# Shaping a minibinder against the pyrophosphatase PpaX

The target was the pyrophosphatase PpaX from an Acidobacteriota bacterium, or possibly one domain of it. The site was largely helical, with a few loop residues, and offered small hydrophobic patches among arginines and acidic side chains.

Target sequence: MRPFSTFLFDLDGTLIDSEALIMASFRHTMRTHLGAVPPDESWRAGFGTPLRPQLAKFADGPEQVLAMTATYRAHNLEHHDRLVQSFDGIRAVAETLLTQGMRLAIVTSKNRVASERGLRHCELDHLFTVRITSDDVVEHKPKPAPVLAALEALGSAAEETVFIGDSPADCEAGRAAGVSTAAVLWGPFTRERLAPHQPDYWLQTPDQILALAGSKQLE

Starting minibinder, 91 residues: MTLEEKIEKAKKGFRNAKTEKELLEARNTAMYHMYDMLAAGEPKSKLKEFLEVVFKEGTEALKRLYKKISEFYRDAIEEFLALVRSMLRKM

The predicted pose of the binder on its target:
């Protein structure tokens, strides 16, 4: 019996390597609105959570949050295809999981259209047809609602499910939803930053995801 | 799909939206076409013309529905319209 049959994935930092784009858009936004760029770690600390609350930490009120959001998204949109690619091995892992009959879904804080663009650009769109995005839920990671929405869309039980993510928010959302959690170490967060959030599994490379599916079941 | 067809679809989507989900769908359709035009390398003048319609029609739709929809959807639409305005100012 395989330990997991349902695999939920964060997008940025787990499937697609978007840190360069994210940091470039942050720096551009801060320079544009503040005239200076805060230390990179001040932005990295918030990876995996929605953009607007992250920007609120730097803004001088709600009007500036909206303006900063617009600047960030315009820069992100303009530079996406140049700075974004899938992590090495991710496509092959997803293909293998599907061949083994696993159920896959995206659980992301990104909006639907942007998520679809990233998936298409990285040639992952045909592998991840179930997608829970910021447009699909009112409450976002670290709250469990998007994970629970993914379970419902797939018809999957929490006991058969692992959420694979790169951030504290992923670990917390998965735990709150009652699914197992796997933290990836190829993303922007270190083991030290993720450990307080008590992931059930640690993954060093994408191919190790296959170990969570176990041996191929003969039928 | 031609520029005129994209413009007409945006107009119909925003003008006919009666619920928060219909308004979000109009936003998603407009955002999809914006991304598609950028990916295709469409002339700046065509993108500007499209986005001017999107901004006008989206703003009017948001005002019409503002008190009938939840804050979550108001924020999502406002964020999109701010993006469109930001892009137009760069043109």
């Amino acid at each position: 019996m395989r330990p997991f049959s349902t695999f939920l994935f964060d997008l940025d930092g787990t499937l697609i390597d978007s840190e360069a784009l994210i940091m470039a858009s942050f720096r551009h936004t801060m320079r544009t609105h503040l005239g200076a760029v805060p230390p990179d770690e001040s932005w990295r600390a918030g990876f995996g959570t929605p953009l607007r609350p992250q920007l609120a930490k730097f803004a001088d009120g709600p009007e500036q949050v909206l303006a900063m959001t617009a600047t960030y998204r315009a820069h992100n949109l303009e530079h996406h295809d140049r700075l974004v690619q899938s992590f090495d091995g991710i496509r092959a892992v997803a293909e293998t999981l599907l061949t083994q009959g696993m159920r896959l879904a995206i659980v992301t804080s990104k909006n639907r259209v942007a998520s679809e663009r990233g998936l298409r650009h990285c040639e992952l769109d045909h592998l991840f047809t179930v997608r829970i995005t910021s447009d699909d839920v009112v409450e976002h990671k670290p709250k469990p609602a998007p994970v629970l929405a993914a379970l419902e869309a797939l018809g999957s039980a929490a006991e058969e499910t692992v959420f694979i993510g790169d951030s504290p928010a992923d670990c917390e959302a998965g735990r709150a939803a009652g699914v197992s959690t796997a933290a990836v170490l190829w993303g922007p967060f270190t083991r030290e930053r993720l450990a307080p959030h008590q992931p059930d599994y640690w993954l060093q490379t994408p191919d190790q995801i296959l170990a969570l599916a176990g041996s191929k079941q003969l039928e | 799909m031609t520029l005129e067809e994209k413009i007409e679809k945006a107009k119909k989507g925003f003008r006919n939206a009666k619920t928060e989900k219909e308004l979000l769908e109009a936003r998603n359709t407009a955002m999809y076409h914006m991304y598609d035009m950028l990916a295709a390398g469409e002339p700046k003048s065509k993108l500007k013309e499209f986005l001017e319609v999107v901004f006008k029609e989206g703003t009017e739709a948001l005002k019409r529905l503002y008190k009938k929809i939840s804050e979550f959807y108001r924020d999502a639409i406002e964020e999109f319209l701010a993006l469109v305005r930001s892009m137009l100012r760069k043109m």

All structures here were predicted, and every change in binding was computed from them rather than measured.

The starting binder engaged the target with two helices. On helix 2, L24 and R27 met the target's D135, while N28, M31, Y35 and L38 covered the surface around its V113 and L77. On helix 4, F72 lay against the target loop carrying H140, D75 and E79 paired with target arginines, and A82, L83 and M87 followed the target helix from L66 to L77. Each mutant was made from the best design so far, called the reference, and compared with it.

## Around the target's D135 and L66

R27->M, on binder helix 2, gave a large predicted loss. The arginine had formed a salt bridge with the target's D135, and with methionine the binder could not be placed reliably. Methionine is long and flexible but uncharged, so the missing charge pair was the likely cause.

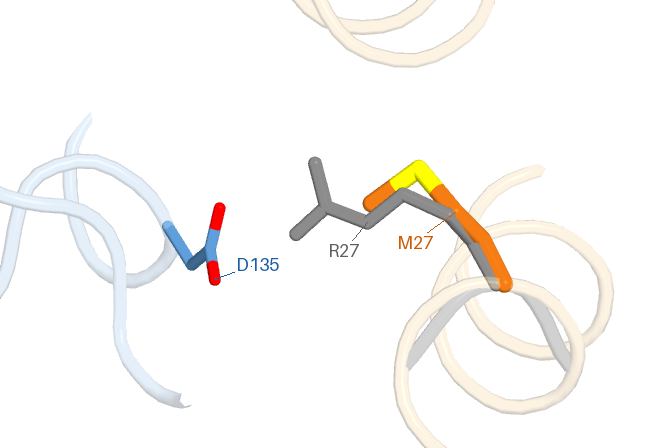
R27->M, overlaid on the reference pose beside target D135, with the old side chain in gray, the new one in orange and target residues in blue. Throughout, dashed lines are the polar contacts of just the one model drawn; the text follows the consensus of the predictions, so the two can differ.

On helix 4, E78->Y made a poorer predicted binder. The glutamate had only grazed the target's L66, and the mutant's position on the target was uncertain. So light a contact did little to explain the loss.

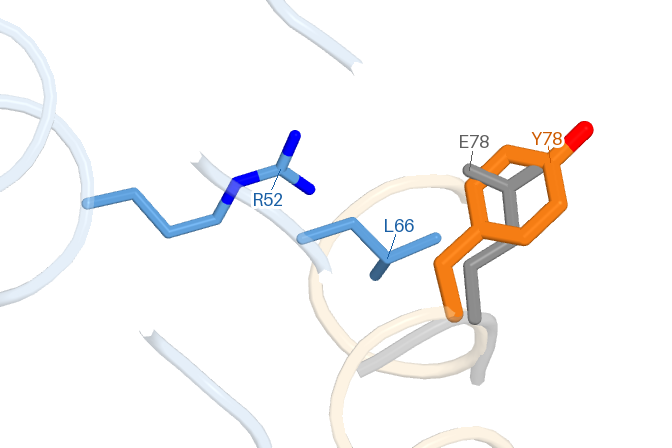
E78->Y on the binder, with target R52 and L66.

With R27->L, computed binding went far down, and the starting design remained the reference. Leucine could not replace the salt bridge to the target's D135, and no dependable complex emerged. Both a flexible and a branched hydrophobic residue had now fared badly here, suggesting that the aspartate needed a positive, hydrogen-bonding partner.

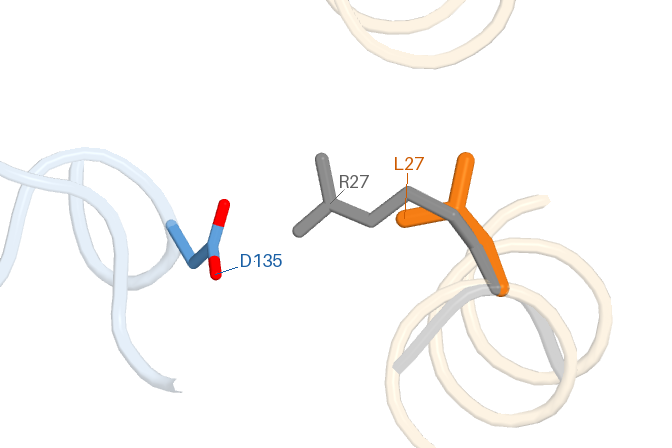
R27->L, superimposed on the reference pose next to target D135.

## The V113 and L77 surface and the neighboring loop

M31->L, on helix 2, brought a predicted gain and became the reference. Leucine rested against the target's V113 just as methionine had, while elsewhere the binder's D75 lost its packing and salt bridge with the target's R52. The contacts alone did not account for the improvement, although leucine, being less flexible, may have covered the valine at a smaller cost in mobility.

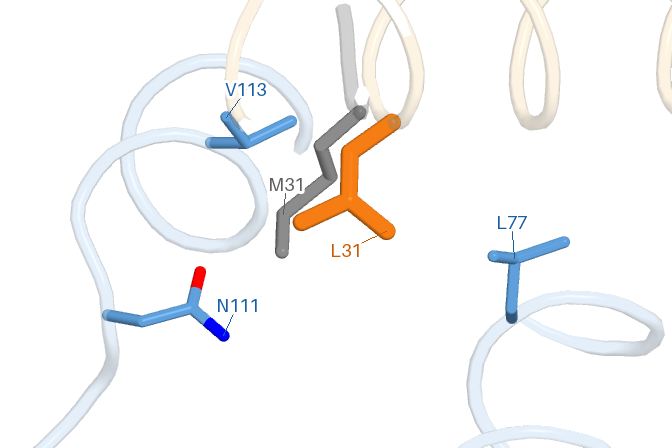
M31->L among target L77, N111 and V113.

The helix 4 mutant M87->R was expected to be a much weaker binder. In the reference, methionine lightly brushed the target's A74 and L77; with arginine, the model found no convincing arrangement. Little packing was at stake, so the cost more plausibly came from bringing a bulky, charged group up to a nonpolar surface.

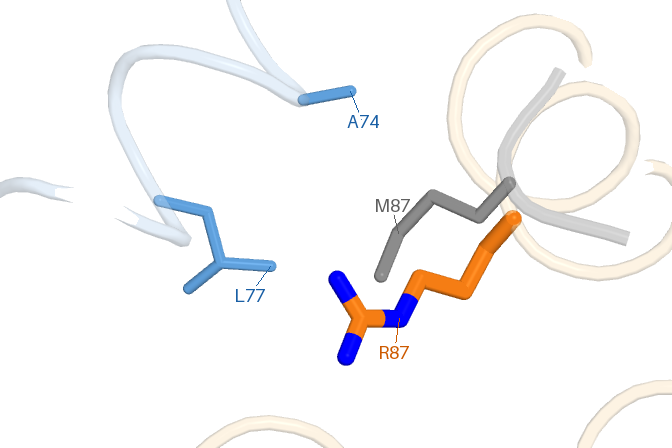
M87->R, shown with target A74 and L77.

F72->L, also on helix 4, left computed binding about the same and was not kept. The phenyl ring had lain against the target's D135, V137 and V138, whereas leucine scarcely reached D135 and V137. Apparently the ring's fuller packing added little over a smaller hydrophobic side chain.

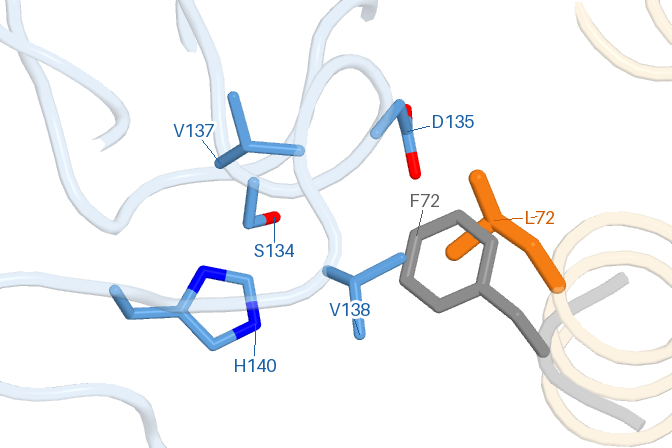
F72->L beside target S134, D135, V137, V138 and H140.

Back on helix 2, Y32->K produced a predicted loss. Tyrosine had leaned on the target's V113, which lysine only skimmed. Poorer coverage of the valine probably contributed, and a positive charge may also have been unwelcome along a target helix rich in arginine.

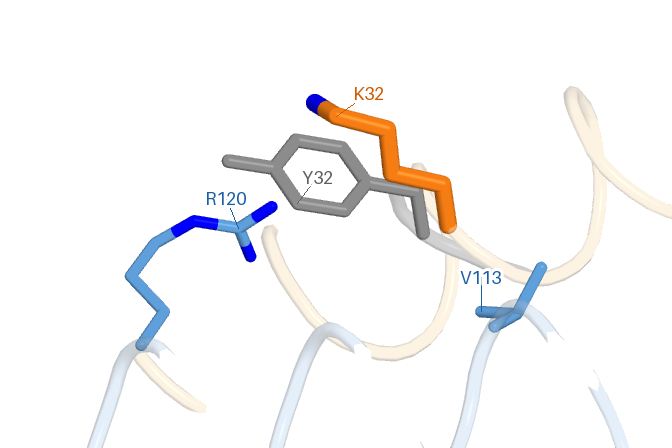
Y32->K, with target V113 and R120.

F72->K turned the reference into a far poorer predicted binder. Where phenylalanine had contacted the target's D135, V137 and V138, the lysine mutant gave no trustworthy complex to inspect. Since leucine had been tolerated, the trouble seemed to be a charge beside the valines more than the absence of the ring.

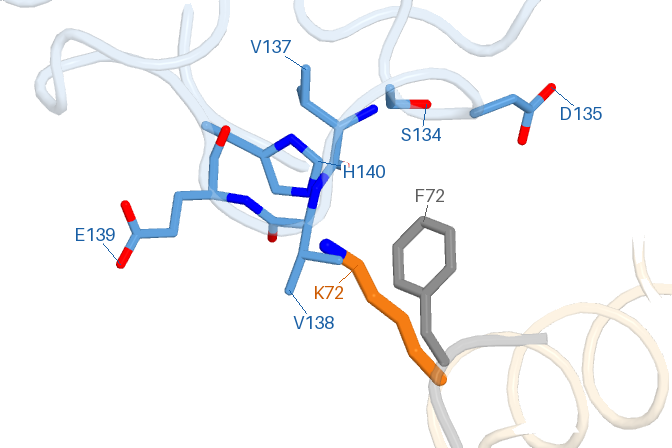
F72->K, laid onto the reference pose with target S134, D135, V137, V138, E139 and H140.

Computed binding fell sharply with N28->D on helix 2. Asparagine had sat against the target's V113, and the mutant could not be positioned with confidence. Aspartate has nearly the same shape, which pointed to chemistry: it gives up the amide's hydrogen-bond donor and would put a negative charge near the target's D135.

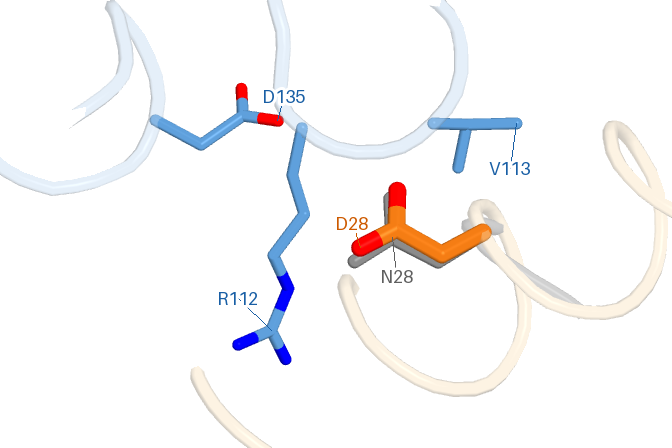
N28->D, overlaid on the reference pose with target R112, V113 and D135.

At the same position, N28->V led to a large predicted loss, leaving the M31->L design as the reference. Valine might have seemed a natural replacement against the target's V113, yet the binding mode was unresolved. Together with the aspartate result, this suggested that the neutral, polar amide itself mattered. Valine's branching near the backbone also suits helices poorly.

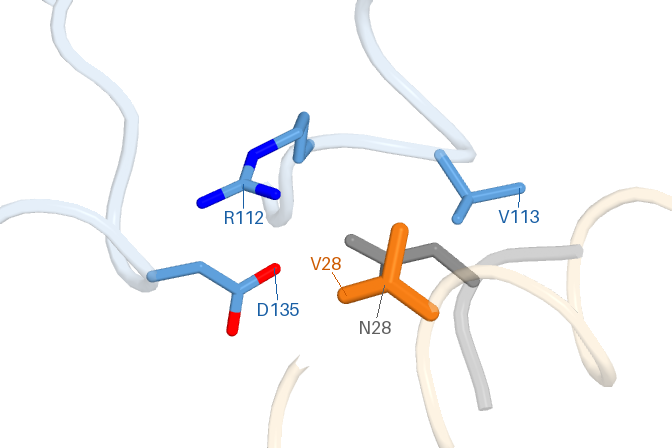
N28->V near target R112, V113 and D135.

## Along the target helix from A70 to D81

S86->H, on helix 4, made a better predicted binder and was carried forward with M31->L. Serine had contacted the target's A70; histidine kept that contact and extended to T71. The larger ring probably filled space that serine left open. A salt bridge also appeared between the binder's D36 and the target's R120, so the benefit may not have been wholly local.

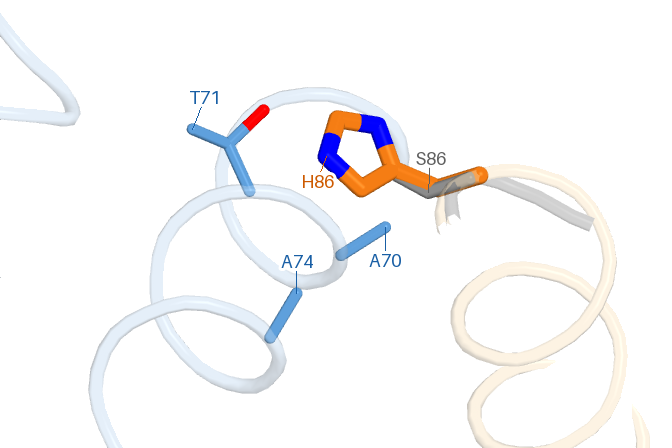
S86->H alongside target A70, T71 and A74.

With A39->Y on helix 2, computed binding went up, and this mutant became the reference. Alanine had hardly reached the target's D81 and R117. Tyrosine packed against both and made hydrogen bonds to the target backbone at L77, E78, H80 and D81. Its ring seemed to span a gap and deliver the hydroxyl to available main-chain groups, although a hydroxyl is unlikely to hold all those partners at once.

Other contacts shifted too. The binder's N28 gained a hydrogen bond to the target's D135, while its M34 and Y35 lost their packing against the target's L77 and H80, respectively, and its D36 lost a salt bridge to the target's R117.

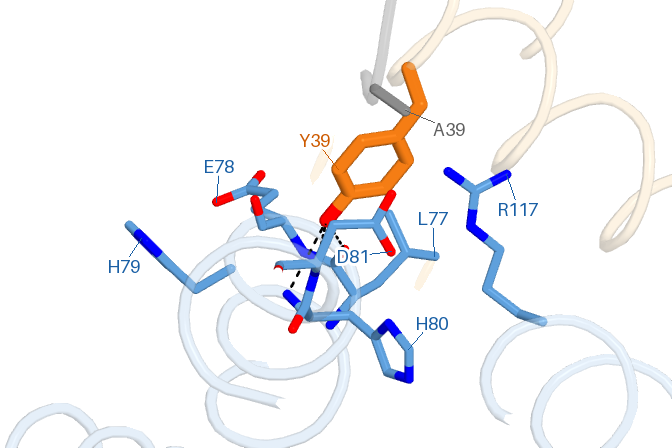
A39->Y, with target L77, E78, H79, H80, D81 and R117.

## Helix 2 beside the target's R112 and E78

The N28->R mutant was expected to be a weaker binder than the reference. Arginine still touched the target's V113 and reached R112, but gave up the hydrogen bond to D135. The binder's L24 also came away from D135, and its E25 lost a salt bridge to R112. A long, positive side chain beside a target arginine may have unsettled this cluster, again consistent with a position suited to a small, neutral amide.

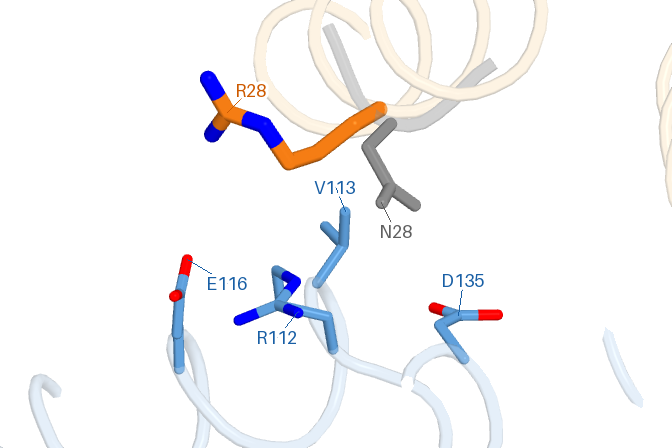
N28->R among target R112, V113, E116 and D135.

Further along helix 2, L38->E resulted in a predicted loss. Like leucine, glutamate lay against the target's L77 and E78. With the partners unchanged, repulsion from E78 was the most plausible explanation.

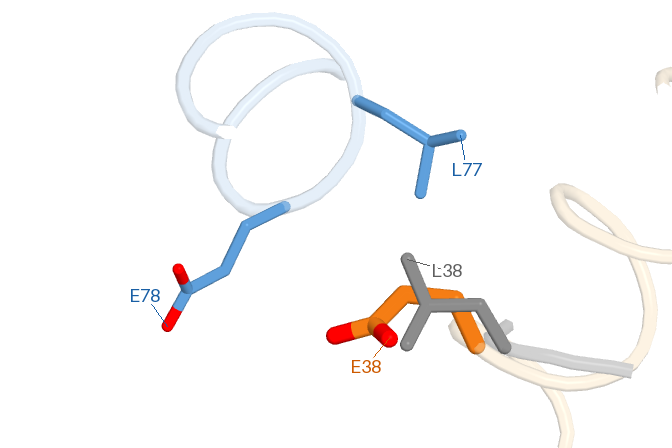
L38->E next to target L77 and E78.

L38->K made no appreciable difference to predicted binding, so the reference stood. Lysine retained the packing against the target's L77 and E78 and added a salt bridge to E78. The binder's M34 regained contact with the target's L77, while its Y35 lost contact with the target's A114. The charge pair may simply have offset the loss of leucine's hydrophobic branch, a reminder that an added salt bridge need not improve a design.

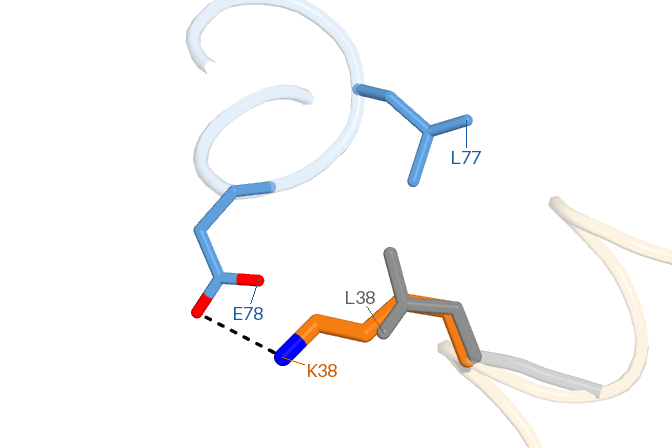
L38->K, shown with target L77 and E78.

## The interface as a whole

The best design combined M31->L, S86->H and A39->Y. It was a far better predicted binder than the start, and its interface was modelled with confidence.

Final sequence: MTLEEKIEKAKKGFRNAKTEKELLEARNTALYHMYDMLYAGEPKSKLKEFLEVVFKEGTEALKRLYKKISEFYRDAIEEFLALVRHMLRKM

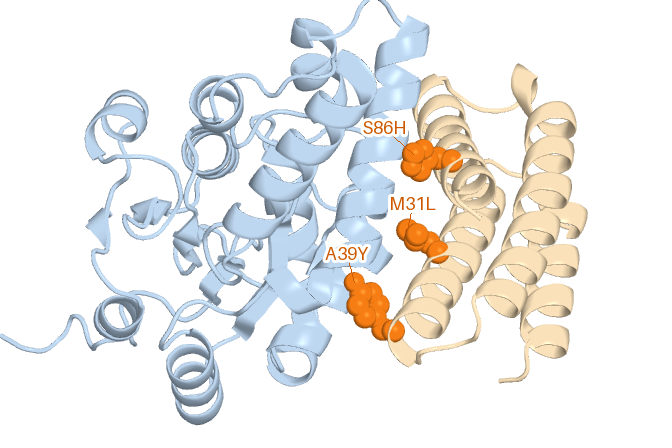
The final complex, with the target in pale blue, the binder in pale orange and the side chains changed by M31->L, A39->Y and S86->H as orange spheres.

The predictions favor a binder whose helix 2 meets the target's D135 with specific polar partners: arginine at position 27 for a salt bridge and asparagine at 28 for a hydrogen bond. Over the target's V113 they favor hydrophobic coverage, with leucine preferred to methionine at binder position 31 and tyrosine to lysine at 32. Where small side chains left room, they favor larger polar rings, namely tyrosine at 39 to reach the target backbone and histidine at 86 to cover the target's A70 and T71.

Several positions contributed contacts but were never varied. The binder's Y35 spanned the target's L77, V113, A114 and R117, its E25 paired with R112, and its E79 paired with R52 and R73. Its L24, A82 and L83 supplied further packing.

There is some freedom at binder position 72, which accepts phenylalanine or leucine, and at 38, which accepts leucine or lysine. The predictions argue against hydrophobic replacements for the binder's R27, against aspartate, valine or arginine at 28, and against tyrosine at 78. They also disfavor positive charge facing nonpolar target surface from positions 32, 72 and 87, and negative charge facing the target's E78 from position 38.